The target is a coiled coil domain-containing protein from Candidatus Accumulibacter: MSLKETKDAYIGKLKLQLDEWSADLDAIEAKARQADVEFKEKYQAKAEELRYQKTLAQGRINALQEAADDAWEELRNGSESIWGTVRQTFADAKAKFANK

The starting design is a 94-residue minibinder: SDRRAIRRAFRRFMRAFRRAFGGRNRTVRRHFEDAYERAMRRGRRHHLLDLSPGVDAMLDIIDHALEDGVNRRRLRRARAALLALRRAVRRALR

Folding the sequences together gives this model.
């Protein structure tokens, strides 16, 4: 099994996850635009936090794609805290805001 | 050194950010501070790589706020300080 195939499979899974998070963010941003004054600031604050986390995730995916095959595993190992934080932030927002 | 330049630019940016936003965006500020602390404490390249997209995310926040037309002078100062931080981070990643 080649290192390129393992790297590509890992990045592919992250890109699919990023696509799901992008859709979640779009939904929350739409709610922020349509929200009554009472709820608007709350949705806007969450949208900004999610946008921050999505940008972090995209940046790490880009770095993994650009890494040489012999360096990507160190970047992968160092990425676990980012994925955990982004995943948790989107899960919390989805549970609280995206379906309401 | 690259670390000293990043530390100086980060401190300048955080002061400008607080002046422009006050208590707003506190959660994002905390995430960015945490990314900075990880990058500076551990010194590993991947932690510095995490800080770089955080800088881009903070730029998006500032640019969005500039569209509102309020606090433009303070926002422009924060933006300039952030661009200086971005330059310092990019230099360290070369």
């Amino acid at each position: 099994m080649s290192l390129k195939e393992t790297k590509d499979a890992y990045i592919g899974k992250l890109k699919l996850q990023l696509d799901e998070w992008s859709a979640d963010l779009d939904a929350i941003e739409a709610k922020a635009r349509q929200a009554d004054v009472e709820f608007k600031e709350k949705y806007q604050a969450k949208a900004e936090e999610l946008r921050y986390q999505k940008t972090l995730a995209q940046g790490r995916i880009n770095a993994l794609q650009e890494a040489a095959d012999d360096a990507w595993e160190e970047l992968r190992n160092g990425s676990e805290s980012i994925w955990g934080t982004v995943r948790q932030t989107f899960a919390d927002a989805k549970a609280k805001f995206a379906n309401k | 050194s690259d670390r000293r330049a990043i530390r100086r630019a980060f401190r300048r940016f955080m002061r400008a950010f607080r002046r422009a936003f006050g208590g707003r965006n506190r959660t994002v500020r905390r995430h960015f501070e945490d990314a900075y602390e990880r990058a500076m404490r551990r010194g590993r390249r991947h932690h510095l790589l995490d800080l770089s997209p955080g800088v881009d995310a903070m730029l998006d926040i500032i640019d969005h706020a500039l569209e509102d037309g309020v606090n433009r002078r303070r926002l422009r100062r924060a933006r300039a300080a952030l661009l200086a931080l971005r330059r310092a981070v990019r230099r360290a990643l070369r």

The site is a helical surface around the target's Tyr52. The binder's Val28, His31 and Phe32, in helix 2, and Ala57 and Met58, in helix 3, all meet this tyrosine. Helix 3 also reaches the target's Glu48 on one side and Arg60 on the other. All structures and binding effects described here come from computation, not from measurement.

## Design 1: P53F

With P53F, computed binding goes up sharply. The binder's Pro53, in helix 3, rests against the target's Leu56 and Gly59. Phenylalanine keeps both contacts and adds Arg60 and Ala63. Glycine and alanine leave room on a helix surface, which the aromatic ring probably fills. The mutation is kept.

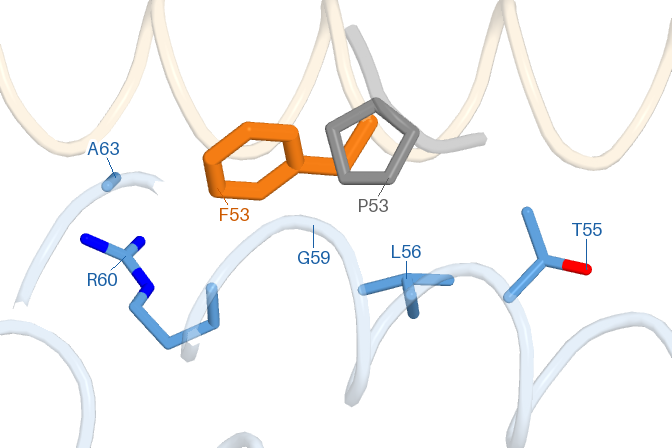
P53F beside the target's Leu56, Gly59, Arg60 and Ala63, with the old side chain gray, the new one orange and target residues blue. In every panel, a dashed line is a polar contact in that particular model; the text follows the consensus of the predictions, so the two can differ.

## Design 2: A57M

A57M is predicted to impair binding severely. The binder's Ala57 lies against the target's Tyr52 and Thr55, whereas with methionine the calculation finds no reliable placement for the binder. The helices probably approach too closely here to admit a long side chain.

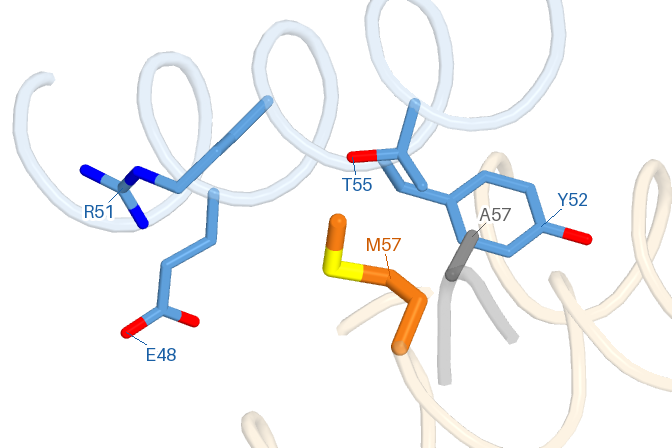
A57M with the target's Glu48, Arg51, Tyr52 and Thr55.

## Design 3: H31N

H31N leaves computed binding about the same. The binder's His31 hydrogen-bonds to the target's Glu49 and Gln53 and leans on Tyr52. Asparagine retains only the tyrosine contact, while the binder's Ile61 gains one with the target's Glu48. The hydrogen bonds appear dispensable in this setting, but His31 stays.

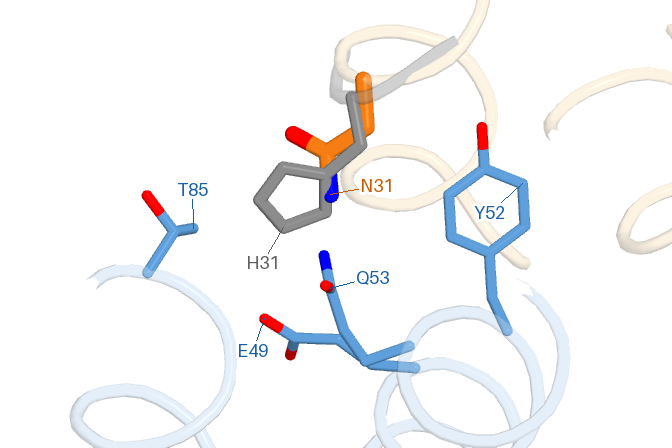
H31N with the target's Glu49, Tyr52 and Gln53.

## Design 4: A57G

The calculation is largely indifferent to A57G. Without its methyl group, binder position 57 only grazes the target's Tyr52 and Thr55, and the binder's His64 loses a hydrogen bond to the target's Glu48. Set beside the methionine result, this suggests that smallness matters more here than the methyl's contacts. Alanine is retained.

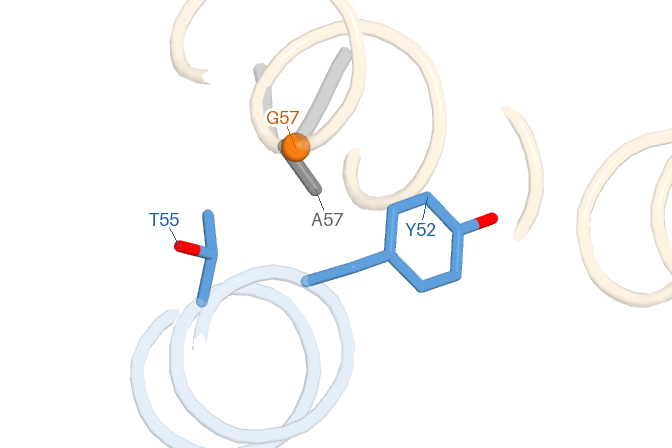
A57G with the target's Tyr52 and Thr55.

## Design 5: V28R

The V28R design is expected to be a much weaker binder than the best design so far. The binder's Val28 nestles against the target's Glu49 and Tyr52, and with arginine no dependable arrangement of the complex emerges. Despite the nearby glutamate, a long charged side chain seems not to fit this close-packed spot.

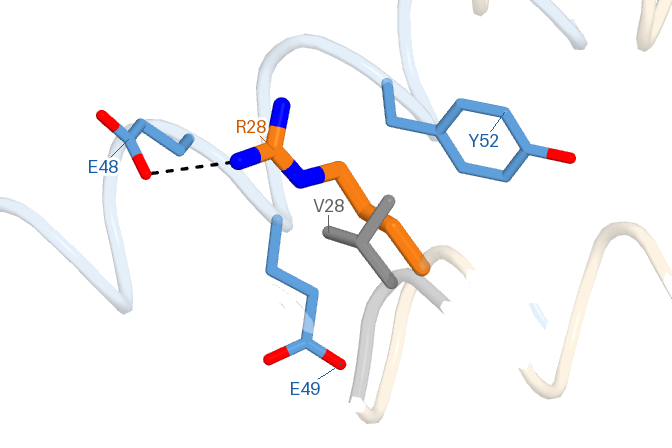
V28R with the target's Glu48, Glu49 and Tyr52.

## Design 6: M58L

M58L makes little difference to predicted binding. Leucine only brushes the target's Tyr52, which the binder's Met58 contacts more fully, and the bond from the binder's His64 to the target's Glu48 disappears. Another hydrophobic residue seems adequate here, though the mutation is not kept.

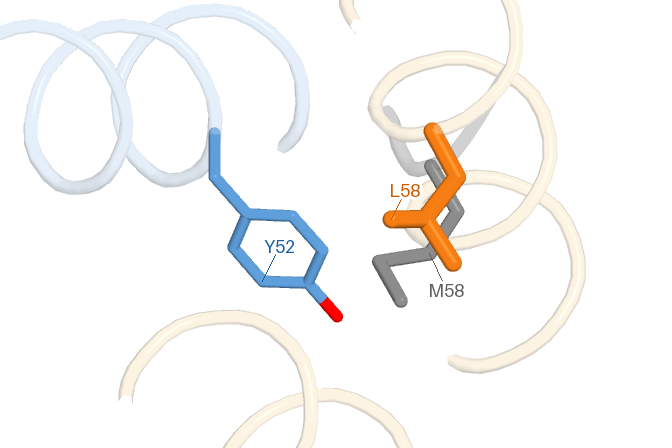
M58L with the target's Tyr52.

## Design 7: D60Q

Computed binding holds steady with D60Q. The binder's Asp60, in helix 3, lies against the target's Arg51, while glutamine hydrogen-bonds to Thr55 instead. One interaction apparently substitutes for the other, and aspartate stays.

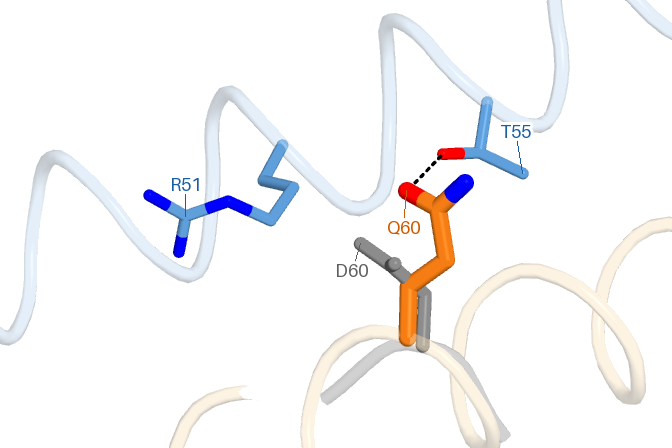
D60Q with the target's Arg51 and Thr55.

## Design 8: R24I

R24I is expected to hurt binding. The binder's Arg24 sits in a loop with no persistent target contact, and isoleucine only skims the target's Glu48. That glutamate gains a hydrogen bond from the binder's Asn25 and loses the one from His64. These contacts do not clearly explain the decline, though removing a positive charge near an acidic surface may contribute.

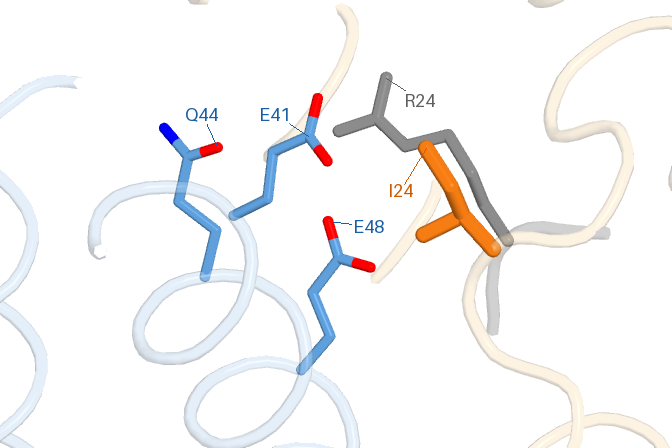
R24I with the target's Glu41, Gln44 and Glu48.

## Design 9: M58E

The calculation disfavors M58E. Glutamate at binder position 58 still meets the target's Tyr52. The binder's His64 loses its bond to the target's Glu48, but that also happens with leucine at no clear cost. A likelier cause is the charge placed where methionine and leucine offer nonpolar surface.

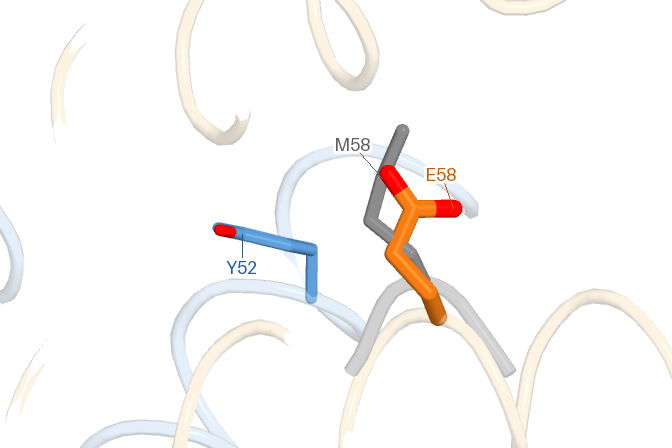
M58E with the target's Tyr52.

## Design 10: G54A

G54A is predicted to improve binding. Binder position 54, in helix 3, makes only glancing contact with the target's Tyr52 and Leu56 both before and after, but its neighbors shift. The binder's Asp60 gains a hydrogen bond to the target's Thr55, and Ile61 settles against Glu48 and Arg51, while Phe53 loses its packing with Leu56 and Met58 with Tyr52.

Alanine favors helix more than glycine does, so it may steady helix 3 and adjust how it sits. The design with P53F and G54A becomes the best so far.

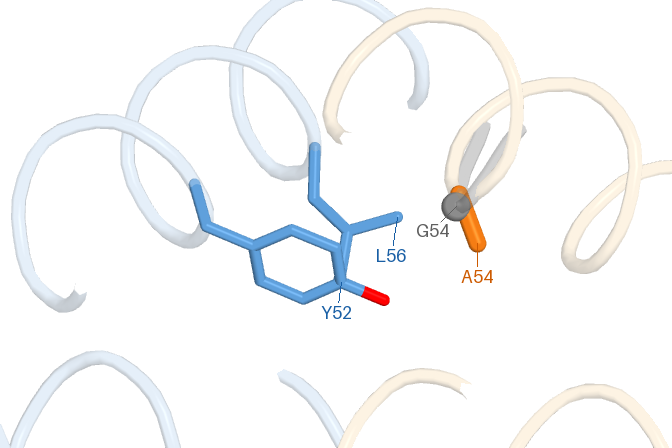
G54A with the target's Tyr52 and Leu56.

## Design 11: H31N with Ala54 present

When H31N is made in this new background, computed binding goes down. Asparagine again lacks histidine's hydrogen bonds to the target's Glu49 and Gln53, and now hardly reaches Tyr52. The binder's Ile61 also loses contact with the target's Arg51, and Asn25 replaces His64 in bonding to Glu48. A mutation that is neutral in one design can thus be costly in a close relative.

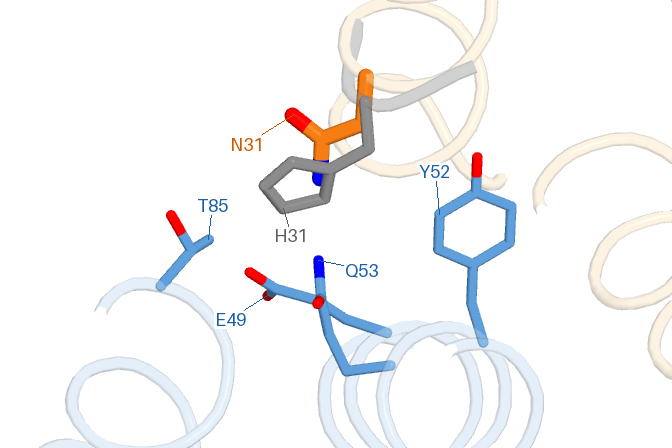
H31N in the Ala54 background, with the target's Glu49, Tyr52 and Gln53.

## Design 12: F32W

F32W yields a design expected to be a weaker binder. Both rings make only slight contact with the target's Tyr52, so the extra bulk adds little. The binder's His31 loses both hydrogen bonds and His64 loses its bond to the target's Glu48, despite gains from Asn25 to Glu48 and a salt bridge from Asp60 to Arg51. Tryptophan may nudge helix 2 out of position.

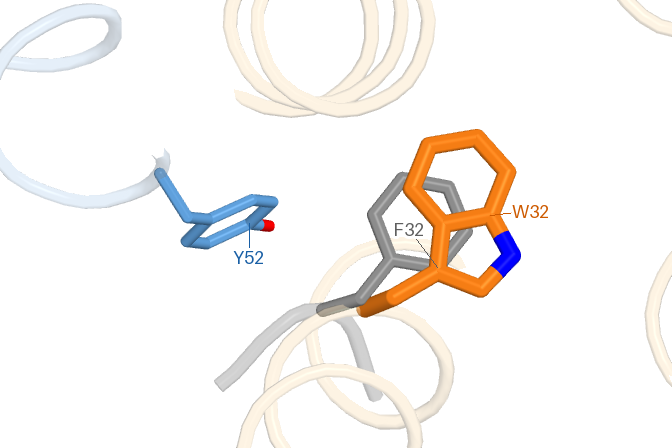
F32W with the target's Tyr52.

## Design 13: H31W

H31W is expected neither to help nor to hurt. Tryptophan gives up histidine's hydrogen bonds but spreads across the target's Glu49, Tyr52 and Gln53, and the binder's Thr27 gains a hydrogen bond to Glu49. Broad ring contact seems to compensate in a way the smaller asparagine cannot in this background. His31 remains.

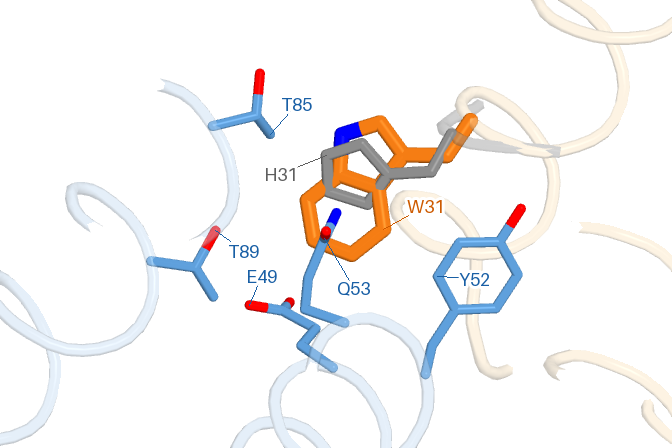
H31W with the target's Glu49, Tyr52 and Gln53.

## Design 14: H46S

Predicted binding is essentially unchanged by H46S. The binder's His46, in helix 3, lies over the target's Gly78, while serine makes only faint contact with Gly78 and Arg60. The ring appears to contribute little at this edge of the interface, and the mutation is not kept.

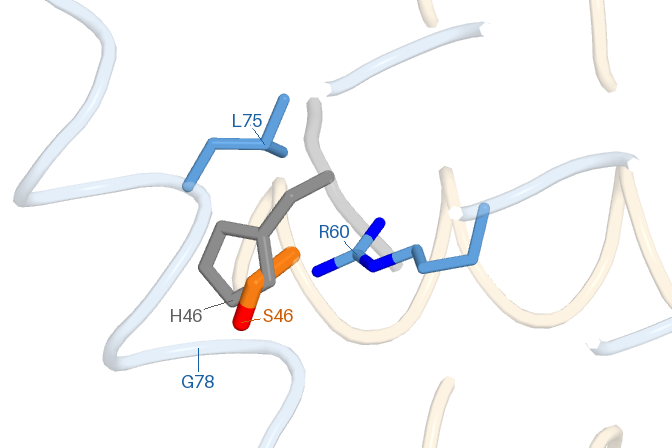
H46S with the target's Arg60, Leu75 and Gly78.

## Design 15: I61Y

I61Y is predicted to impair binding. The binder's Ile61 fits against the target's Glu48, Arg51 and Tyr52, but tyrosine keeps only Glu48. The binder's Asp60 also loses its contacts with the target's Arg51 and Thr55, and Thr27 comes off Glu49. The long, flat ring probably cannot occupy the space that suits a compact, branched side chain.

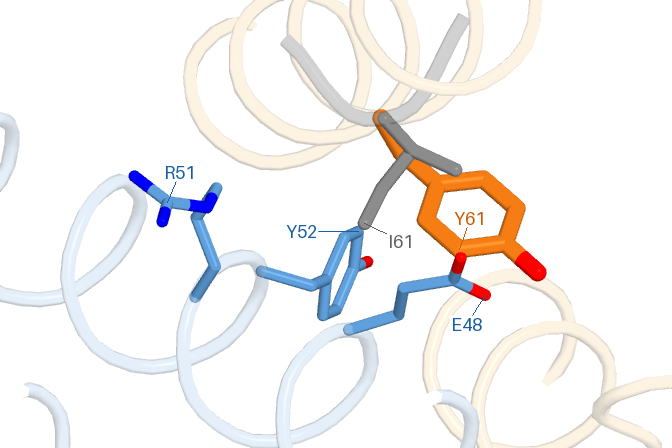
I61Y with the target's Glu48, Arg51 and Tyr52.

## Design 16: D50Q

With D50Q, computed binding goes up. The binder's Asp50, in helix 3, forms a salt bridge with the target's Arg60 and touches Ile82. Glutamine keeps the Ile82 contact and trades the salt bridge for a hydrogen bond to Ser81, and the binder's Phe53 now meets Ile82 too. A longer, neutral side chain may suit this partly nonpolar patch better than a charge does. D50Q joins the best design so far.

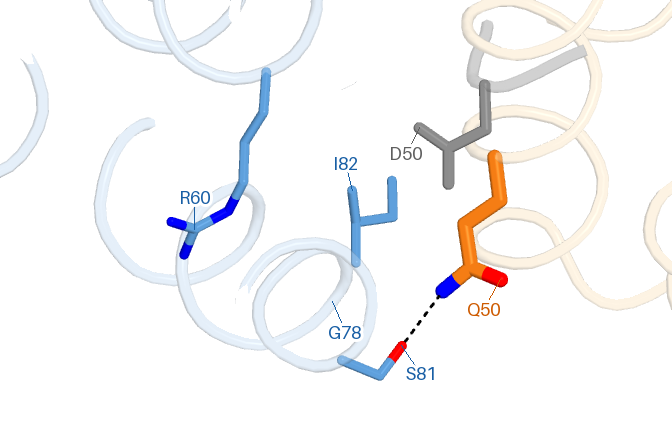
D50Q with the target's Arg60, Gly78, Ser81 and Ile82.

## Design 17: I61G

I61G is strongly disfavored by the calculation. Glycine loses all of isoleucine's packing with the target's Glu48, Arg51 and Tyr52. The binder's His64 also loses hydrogen bonds to Glu48 and Arg51, and Phe53 parts from the target's Ile82. Losses this far apart suggest that Ile61 helps seat the whole helix, which glycine may also make more flexible.

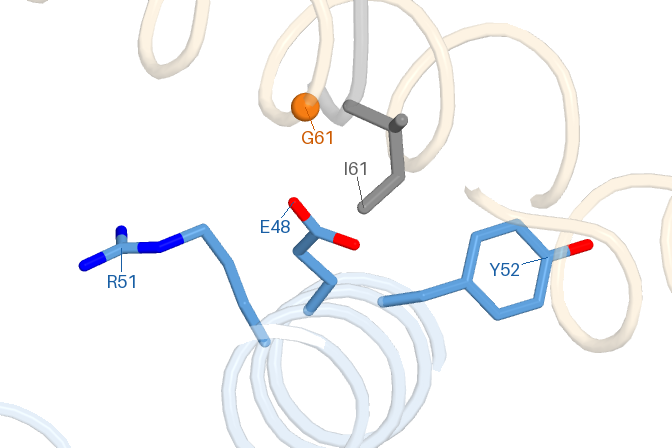
I61G with the target's Glu48, Arg51 and Tyr52.

## What the target wants

The best design overall carries D50Q, P53F and G54A. It has a confidently modelled interface and is expected to be a much stronger binder than the starting design.

Its sequence is: SDRRAIRRAFRRFMRAFRRAFGGRNRTVRRHFEDAYERAMRRGRRHHLLQLSFAVDAMLDIIDHALEDGVNRRRLRRARAALLALRRAVRRALR

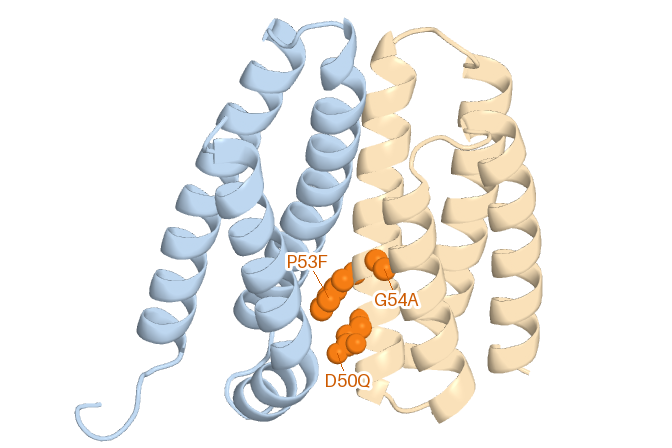
The final complex, with the target pale blue, the binder pale orange and side chains that differ from the start shown as orange spheres.

The predictions favor a binder whose helix 3 carries most of the interface. They favor an aromatic ring at binder position 53, over the target's Gly59 and Ala63, and a neutral hydrogen-bonding side chain at 50, beside Ser81 and Ile82. Alanine is preferred to glycine at 54, position 57 should stay small, and 58 should stay nonpolar. Isoleucine at 61 fits against the target's Glu48, Arg51 and Tyr52, flanked in the model by polar contacts from the binder's Asp60 and His64.

On helix 2, the predictions favor compact Val28 against the target's Tyr52, histidine or tryptophan at 31, and phenylalanine over tryptophan at 32. Binder positions 46 and 60 tolerate the polar replacements tried.

The changes most strongly disfavored are long side chains at the close-fitting binder positions 28 and 57 and removal of the side chain at 61. Tyrosine at 61, glutamate at 58, isoleucine in place of the loop's Arg24 and, once Ala54 is present, asparagine at 31 also lower predicted binding.